A phenylalanine on a loop, right beside a second phenylalanine, is the landmark of this site on an FeS cluster biogenesis domain-containing protein from Clostridium. The starting minibinder, 94 residues long, meets that loop and nearby target strands mainly with strands of its own.

Target sequence: MEITITEKALKYLKKHKPLSIIIYGIPNETSAGCSCGGNAKKYYIPSIQMEFTNKERSQYKEFYCNDYKILISNNIDIEKNDKIIIDLEKIFFSEKLIVSGIKIKMG

Starting binder: HKKYLIFEFRRFKDGDEIFLHVKVYEEDENGKKLLYETTELLSPGPVVFYLNDGTQRLEVYEEDGKLVAELYDEDDNEIEVEIDDKNTLTIEIN

Structure prediction before any mutation:
Amino acid sequence: MEITITEKALKYLKKHKPLSIIIYGIPNETSAGCSCGGNAKKYYIPSIQMEFTNKERSQYKEFYCNDYKILISNNIDIEKNDKIIIDLEKIFFSEKLIVSGIKIKMG
Amino acid sequence: HKKYLIFEFRRFKDGDEIFLHVKVYEEDENGKKLLYETTELLSPGPVVFYLNDGTQRLEVYEEDGKLVAELYDEDDNEIEVEIDDKNTLTIEIN
Repeated sequence: MEITITEKALKYLKKHKPLSIIIYGIPNETSAGCSCGGNAKKYYIPSIQMEFTNKERSQYKEFYCNDYKILISNNIDIEKNDKIIIDLEKIFFSEKLIVSGIKIKMG
Repeated sequence: HKKYLIFEFRRFKDGDEIFLHVKVYEEDENGKKLLYETTELLSPGPVVFYLNDGTQRLEVYEEDGKLVAELYDEDDNEIEVEIDDKNTLTIEIN
């Protein structure tokens, strides 16, 4: 697994100086709408934010990239060959970190 | 003419984690339209929004079971804001 922080995201991080970066799973659920699927499956959509407090997170794995501490939720499936990219996207009223390269297992 | 950003919040739990669902609207004399919708991790918070091209910083967190908002300008001066009893926050923009 490889983590890359783009130049745009690095400049943003240097401006705001978070203590860590957290990649968390937004809980979601698919309906098993056919008999072949069985029960509804819970899955997690990866998302990202900056953290400005230092708290222990037992349900997260710790990584370092460009001297930033990166916490990744145990609910997110990371494969050995995943190439995770932390980037910056302009939204309507601001800018926001985004994460890509994580495969979502939808049941 | 005045414009407003309206934040509508809803918190929910999954396991030991608390999430904040956020809808952001822009409102002016002509009406209200949805600009953005997101789900953020609130535990431990704060959830941070950078507004007005980064000149303002909105922080949202939970205190004693209630949502609290703090708004700051570029110099970290606090601008008084309050989340109402319908979990809605209104901020005037230029």

Every structure and binding effect described here is computed rather than measured. Each round makes one change to the baseline, the best design so far.

## Round 1: position 36

What happens on changing binder tyrosine 36 to methionine?

Prediction: binding is about the same. On the binder's third strand, methionine rests against target Ile91 and Phe93 just as tyrosine does, suggesting that a flexible nonpolar chain can stand in for the ring. The baseline keeps tyrosine.

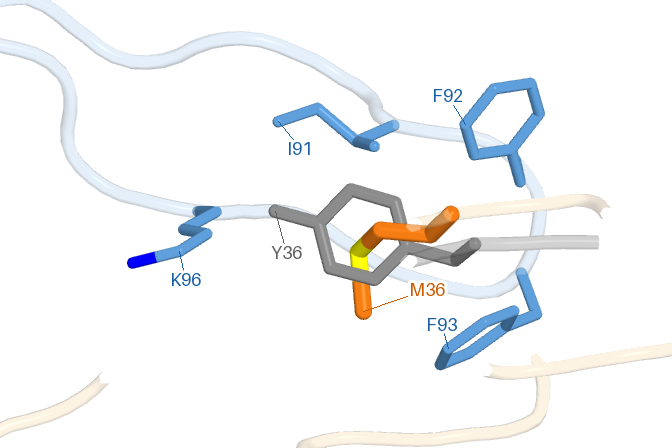
Tyrosine 36 to methionine near target Ile91 and Phe93, with the old side chain gray, the new one orange and target residues blue. Only one of the repeated predictions is pictured each time, with dashes for its possible hydrogen bonds; the description keeps to bonds found in a majority of the models.

## Round 2: position 50

How does the binder fare with tyrosine 50 to phenylalanine?

Prediction: it binds more tightly. This fourth-strand residue keeps its contact with target His16 and its backbone hydrogen bond to Ser94, and now also reaches target Met50 and Phe52. Without the hydroxyl, the ring probably settles more easily among these nonpolar neighbors. Phe50 joins the baseline.

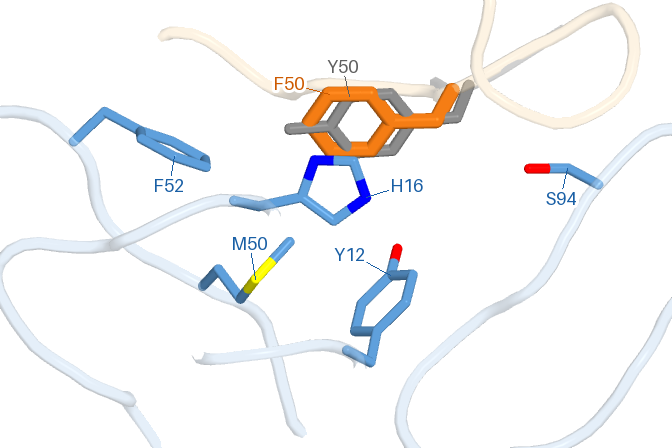
Tyrosine 50 to phenylalanine, with target His16, Met50, Phe52 and Ser94.

## Round 3: position 41

What does changing binder leucine 41 to tyrosine do?

Prediction: binding is weaker, so leucine stays. From the third strand, leucine leans on target Tyr24. Tyrosine adds target Ile22, Arg57 and Tyr60 and a backbone hydrogen bond to Gln49, while binder Glu40 and Gly45 lose hydrogen bonds to the target. The bulkier ring may unsettle its surroundings despite touching more.

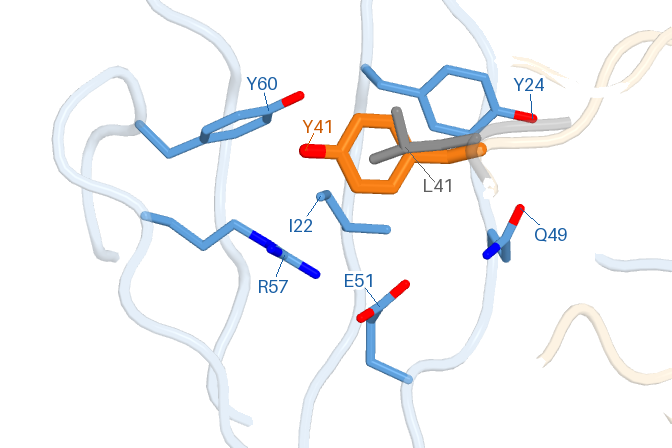
Leucine 41 to tyrosine, with target Ile22, Tyr24, Gln49, Arg57 and Tyr60.

## Round 4: position 36

What about binder tyrosine 36 to glutamate?

Prediction: binding hardly shifts. In the current baseline, tyrosine touches target Ile91, Phe93 and Lys96. Glutamate keeps Ile91 and Phe93, presumably through its short carbon chain, but forms no salt bridge with the lysine. The change is set aside.

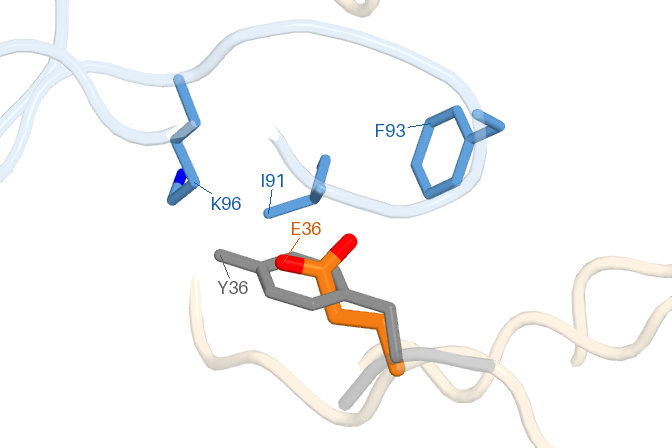
Tyrosine 36 to glutamate, with target Ile91, Phe93 and Lys96.

## Round 5: position 36

And binder tyrosine 36 to isoleucine?

Prediction: the two designs are level by the score, and tyrosine remains. Isoleucine also holds target Ile91 and Phe93 while letting go of Lys96. With such different side chains performing alike, this position appears permissive.

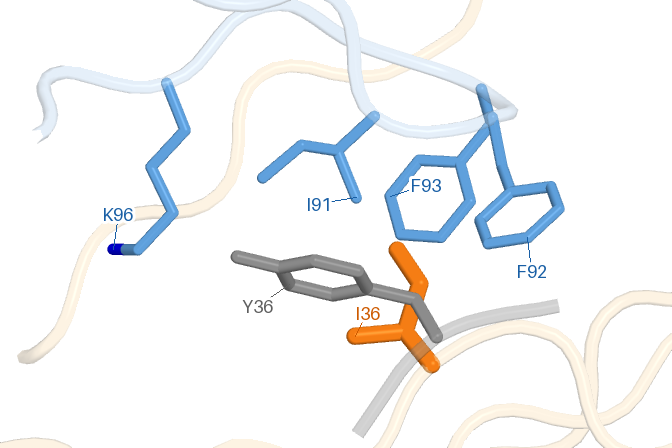
Tyrosine 36 to isoleucine, with target Ile91, Phe92, Phe93 and Lys96.

## Round 6: position 61

What follows from binder tyrosine 61 to phenylalanine?

Prediction: binding is essentially unchanged. Neither ring on this fifth strand makes lasting contact with the target, which likely explains why the hydroxyl matters so little. The baseline stands.

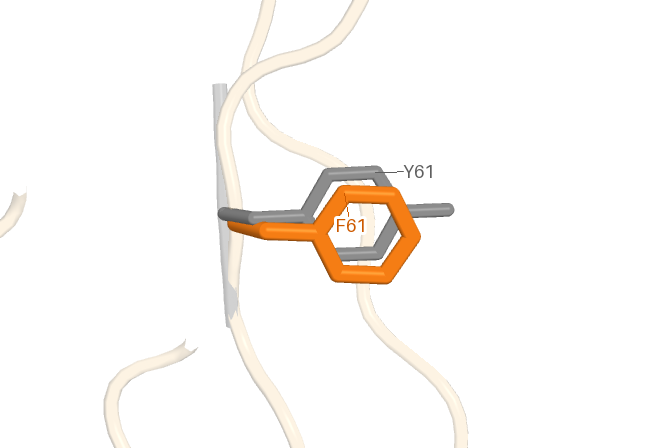
Tyrosine 61 to phenylalanine, with no target residue near enough to draw.

## Round 7: position 14

How does binder aspartate 14 to asparagine compare?

Prediction: binding is similar, and aspartate is retained. Both residues sit against target Pro27 from the first strand. The salt bridge to target Lys42 becomes a hydrogen bond, so a neutral polar partner seems sufficient for that lysine.

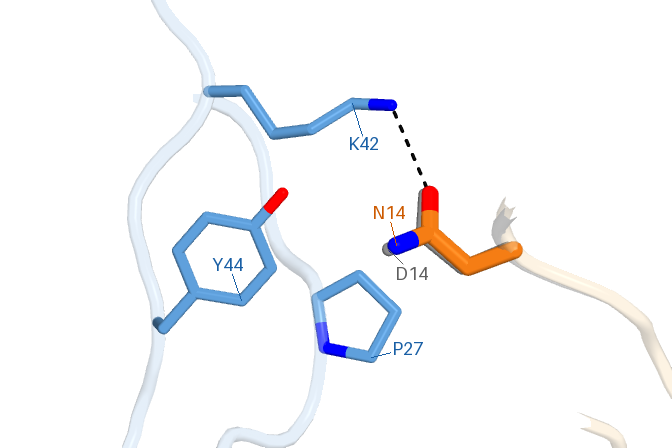
Aspartate 14 to asparagine, with target Pro27, Lys42 and Tyr44.

## Round 8: position 41

What is the effect of binder leucine 41 to phenylalanine?

Prediction: the change impairs binding and is dropped. Phenylalanine keeps target Tyr24, adds Ile22 and Arg57, and makes a backbone hydrogen bond to Gln49. Binder Glu40 again loses its hydrogen bonds, but that also happens in rounds 4 and 7 without penalty. Since both aromatics fall short of leucine, ring size or shape is the likelier problem.

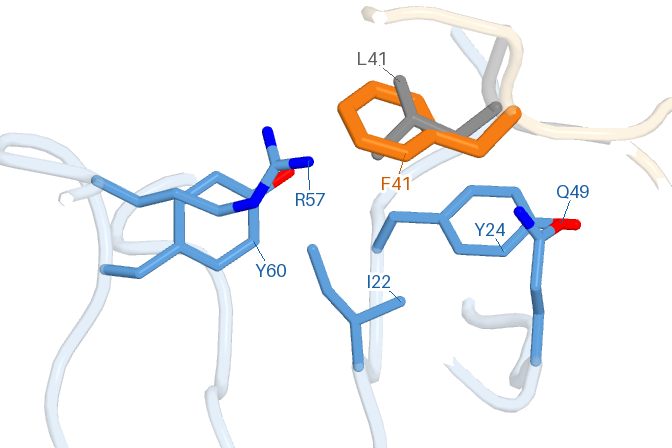
Leucine 41 to phenylalanine, with target Ile22, Tyr24, Gln49 and Arg57.

## Round 9: position 39

Where does binder threonine 39 to glutamate lead?

Prediction: binding holds steady. Either residue touches target Ile26 and ties the third strand to target Tyr24 through a backbone hydrogen bond. Such a bond depends little on the side chain, which may explain the tolerance. Threonine stays.

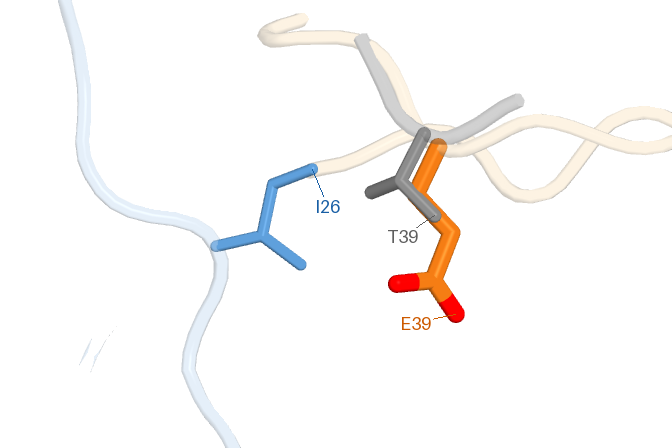
Threonine 39 to glutamate, beside target Ile26.

## Round 10: position 40

What comes of binder glutamate 40 to alanine?

Prediction: binding is stronger, and Ala40 enters the baseline. On the third strand, glutamate hydrogen-bonds to target Tyr24 and Gln49 and forms a salt bridge with Lys96. Alanine only grazes Tyr24 and Gln49, while binder Pro44 gains contact with target Arg57. A charged group must shed water to enter an interface, and glutamate's bonds may not repay that cost.

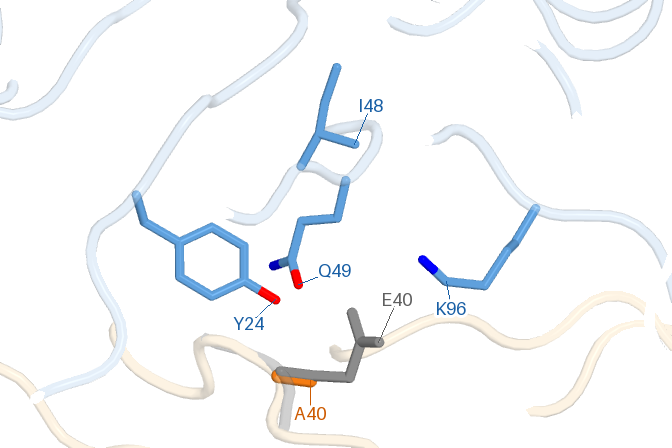
Glutamate 40 to alanine, with target Tyr24, Gln49 and Lys96.

## Round 11: position 19

How does the design respond to binder phenylalanine 19 to isoleucine?

Prediction: it binds more weakly. From the second strand, phenylalanine spans target Tyr24, Gly25 and Pro27, whereas the shorter, branched isoleucine reaches only Pro27. Binder Val24 and Tyr36 also lose touch with target Phe93. Reduced nonpolar packing is a plausible cause, and phenylalanine is kept.

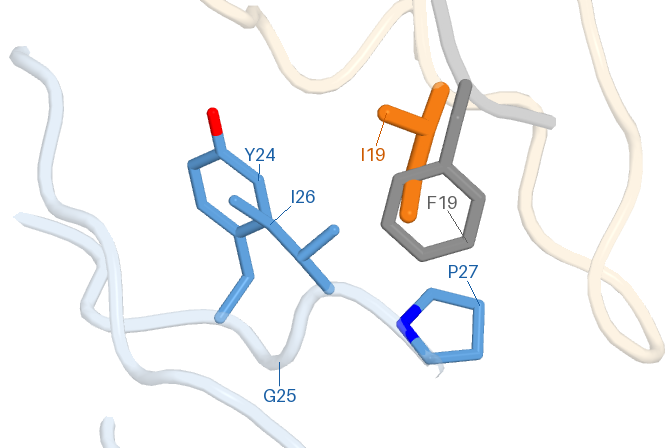
Phenylalanine 19 to isoleucine, with target Tyr24, Gly25 and Pro27.

## Round 12: position 50

What if the change is binder phenylalanine 50 to valine?

Prediction: binding is comparable, leaving the baseline as it is. Valine keeps target His16 but trades target Met50 and Phe52 for Tyr12. A backbone-to-backbone hydrogen bond with target Glu95 replaces the bond to Ser94. Valine suits strands well, and this new pairing may offset the missing ring.

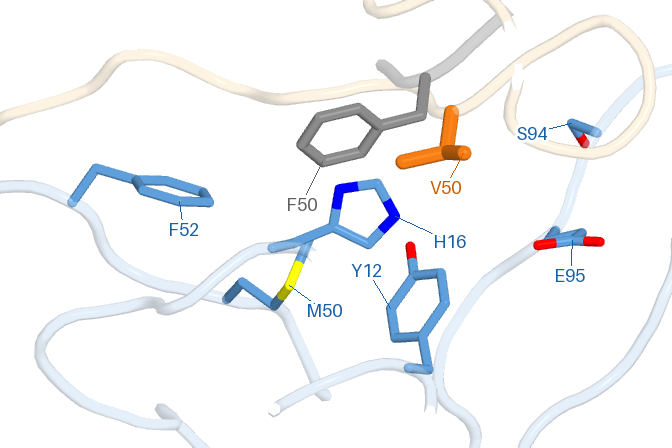
Phenylalanine 50 to valine, with target Tyr12, His16, Met50, Phe52, Ser94 and Glu95.

## Round 13: position 19

What does binder phenylalanine 19 to methionine bring?

Prediction: there is no clear difference in binding. Methionine gives up target Gly25 and Pro27 but keeps Tyr24, and binder Asp14 picks up target Tyr44. Set beside isoleucine, this suggests that reaching Tyr24 matters more than touching Pro27. Phenylalanine remains.

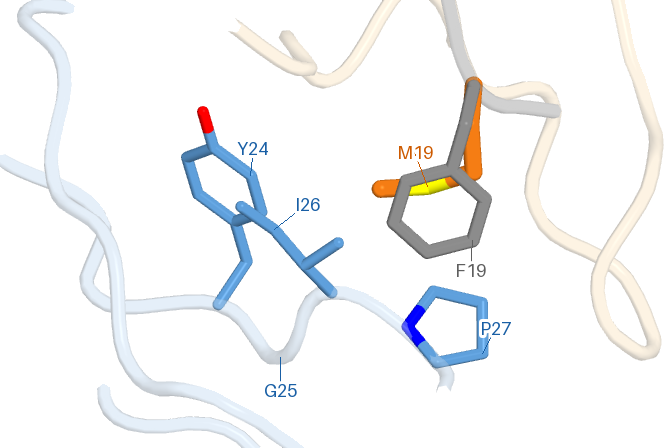
Phenylalanine 19 to methionine, with target Tyr24, Gly25 and Pro27.

## Round 14: position 40

How does binder alanine 40 to methionine turn out?

Prediction: binding is much the same, so alanine stays. Methionine, too, merely brushes target Tyr24 and Gln49. Because a long neutral chain matches a short one, the gain in round 10 probably comes from removing the carboxylate rather than from making room.

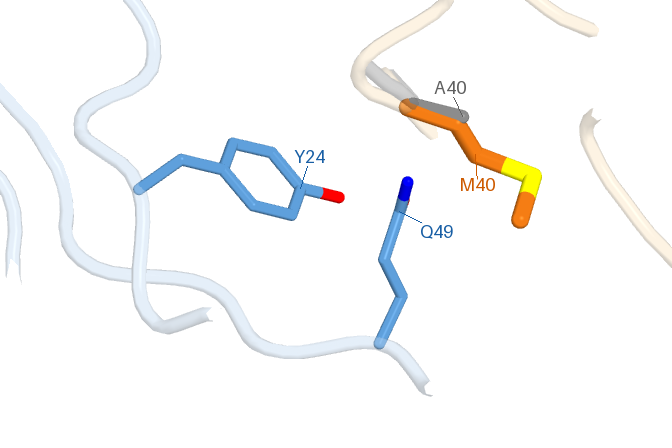
Alanine 40 to methionine, with target Tyr24 and Gln49.

## Round 15: position 50

What is the result of binder phenylalanine 50 to proline?

Prediction: the variant is inferior by the score and goes no further. Proline keeps target His16 and the backbone bond to Ser94 but loses target Met50 and Phe52. Its constrained backbone and missing amide hydrogen also tend to suit strands poorly, which may add to the cost.

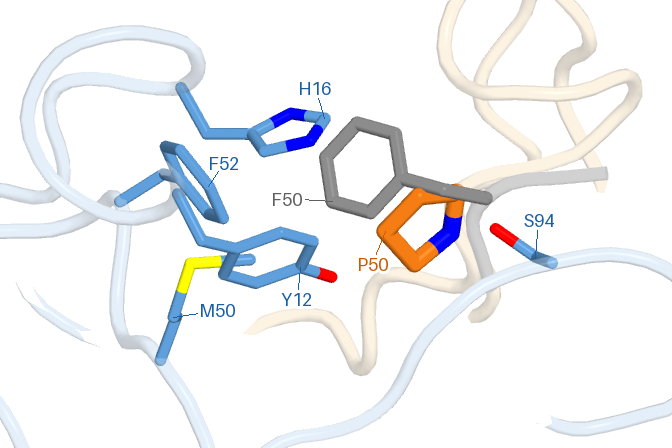
Phenylalanine 50 to proline, with target His16, Met50, Phe52 and Ser94.

## Round 16: position 12

What happens with binder phenylalanine 12 to tyrosine?

Prediction: binding stays about where it is. Both rings lie against target Pro27 from the first strand, a common pairing between aromatics and proline. The hydroxyl finds no target partner, and the baseline keeps phenylalanine.

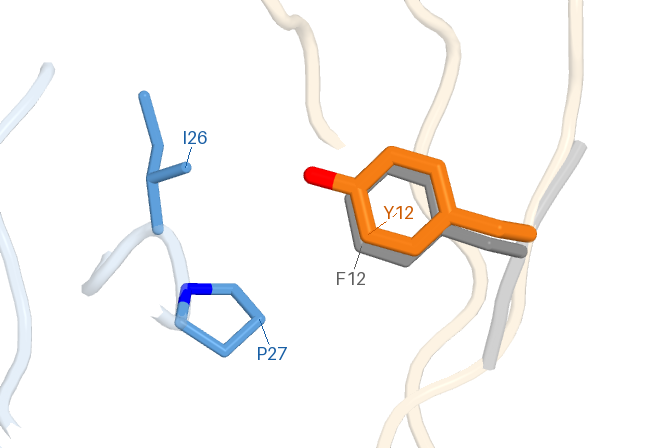
Phenylalanine 12 to tyrosine, with target Ile26 and Pro27.

## Round 17: position 17

How does binder glutamate 17 to arginine play out?

Prediction: binding weakens, so glutamate is retained. On the second strand, glutamate rests against target Tyr60 and hydrogen-bonds to it. Arginine leaves Tyr60, bonding instead to target Gln59, Ser73 and Asn74 and touching Asn75. These new contacts apparently do not compensate, and a positive charge near target Lys55 and Arg57 could also be unfavorable.

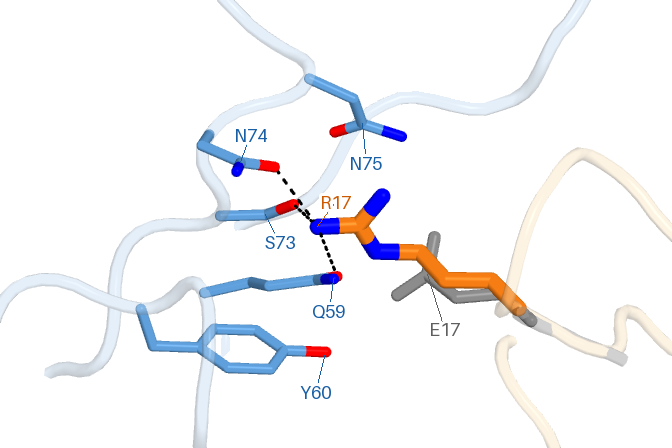
Glutamate 17 to arginine, with target Gln59, Tyr60, Ser73, Asn74 and Asn75.

## Round 18: position 35

What about binder leucine 35 to arginine?

Prediction: the change improves binding, and Arg35 is carried forward. Both residues contact target Phe92 from the third strand, but arginine's flat, charged tip can also attract an aromatic face. Binder Leu5 and Val24 now reach Phe92 too, and binder Phe7 meets target Phe93. The gain may reflect a snugger fit around the whole loop.

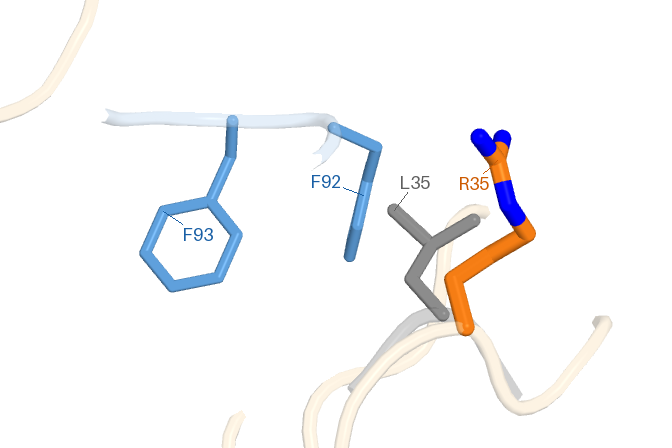
Leucine 35 to arginine, with target Phe92 and Phe93.

## Round 19: position 50

How does the binder do with phenylalanine 50 to leucine?

Prediction: it binds more weakly, and phenylalanine stays. Leucine keeps target His16 and the backbone bond to Ser94, but swaps target Met50 and Phe52 for Tyr12. Valine makes that swap without penalty, perhaps thanks to its Glu95 bond, though the contacts do not fully explain the difference.

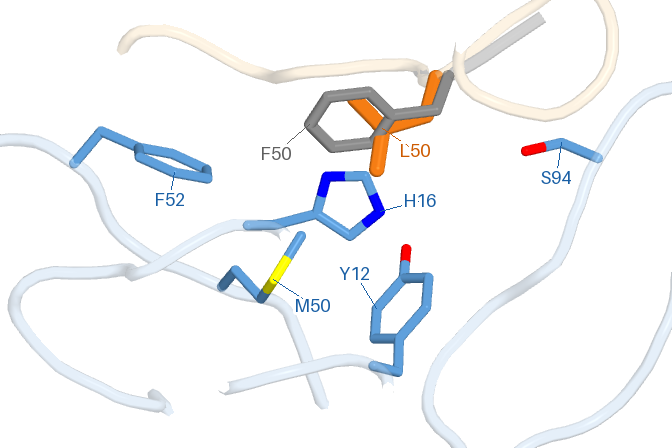
Phenylalanine 50 to leucine, with target Tyr12, His16, Met50, Phe52 and Ser94.

## What this target wants

The best design combines tyrosine 50 to phenylalanine, glutamate 40 to alanine and leucine 35 to arginine. It is predicted to bind far more tightly than the starting binder, and its interface is modelled with confidence.

Final binder: HKKYLIFEFRRFKDGDEIFLHVKVYEEDENGKKLRYETTALLSPGPVVFFLNDGTQRLEVYEEDGKLVAELYDEDDNEIEVEIDDKNTLTIEIN

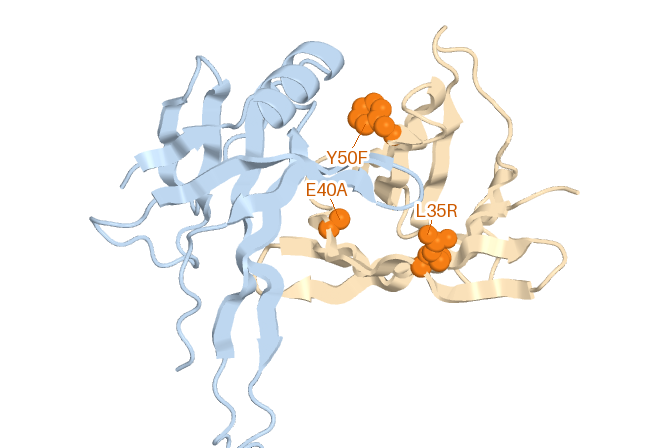
The final complex, with the target pale blue, the binder pale orange and side chains that differ from the start as orange spheres.

Around the target's Phe92 and Phe93 loop, the predictions favor arginine over leucine at binder position 35, amid nonpolar binder residues such as Leu5, Phe7, Val24, Phe49 and Leu51. At binder position 50, they favor phenylalanine against target His16, Met50 and Phe52, with valine a comparable alternative.

Around target Tyr24, they favor leucine at binder position 41, a side chain at 19 that reaches the tyrosine (phenylalanine or methionine), and an uncharged alanine or methionine at 40. Binder Thr39 and Leu41 supply backbone hydrogen bonds, and binder Glu17 pairs with target Tyr60. Binder positions 12, 14, 36, 39 and 61 tolerate the alternatives tried.

The predictions argue against aromatic rings at binder position 41, glutamate at 40, isoleucine at 19, arginine at 17, and tyrosine, proline or leucine at 50. On this surface, extra contacts alone are a poor guide to stronger predicted binding.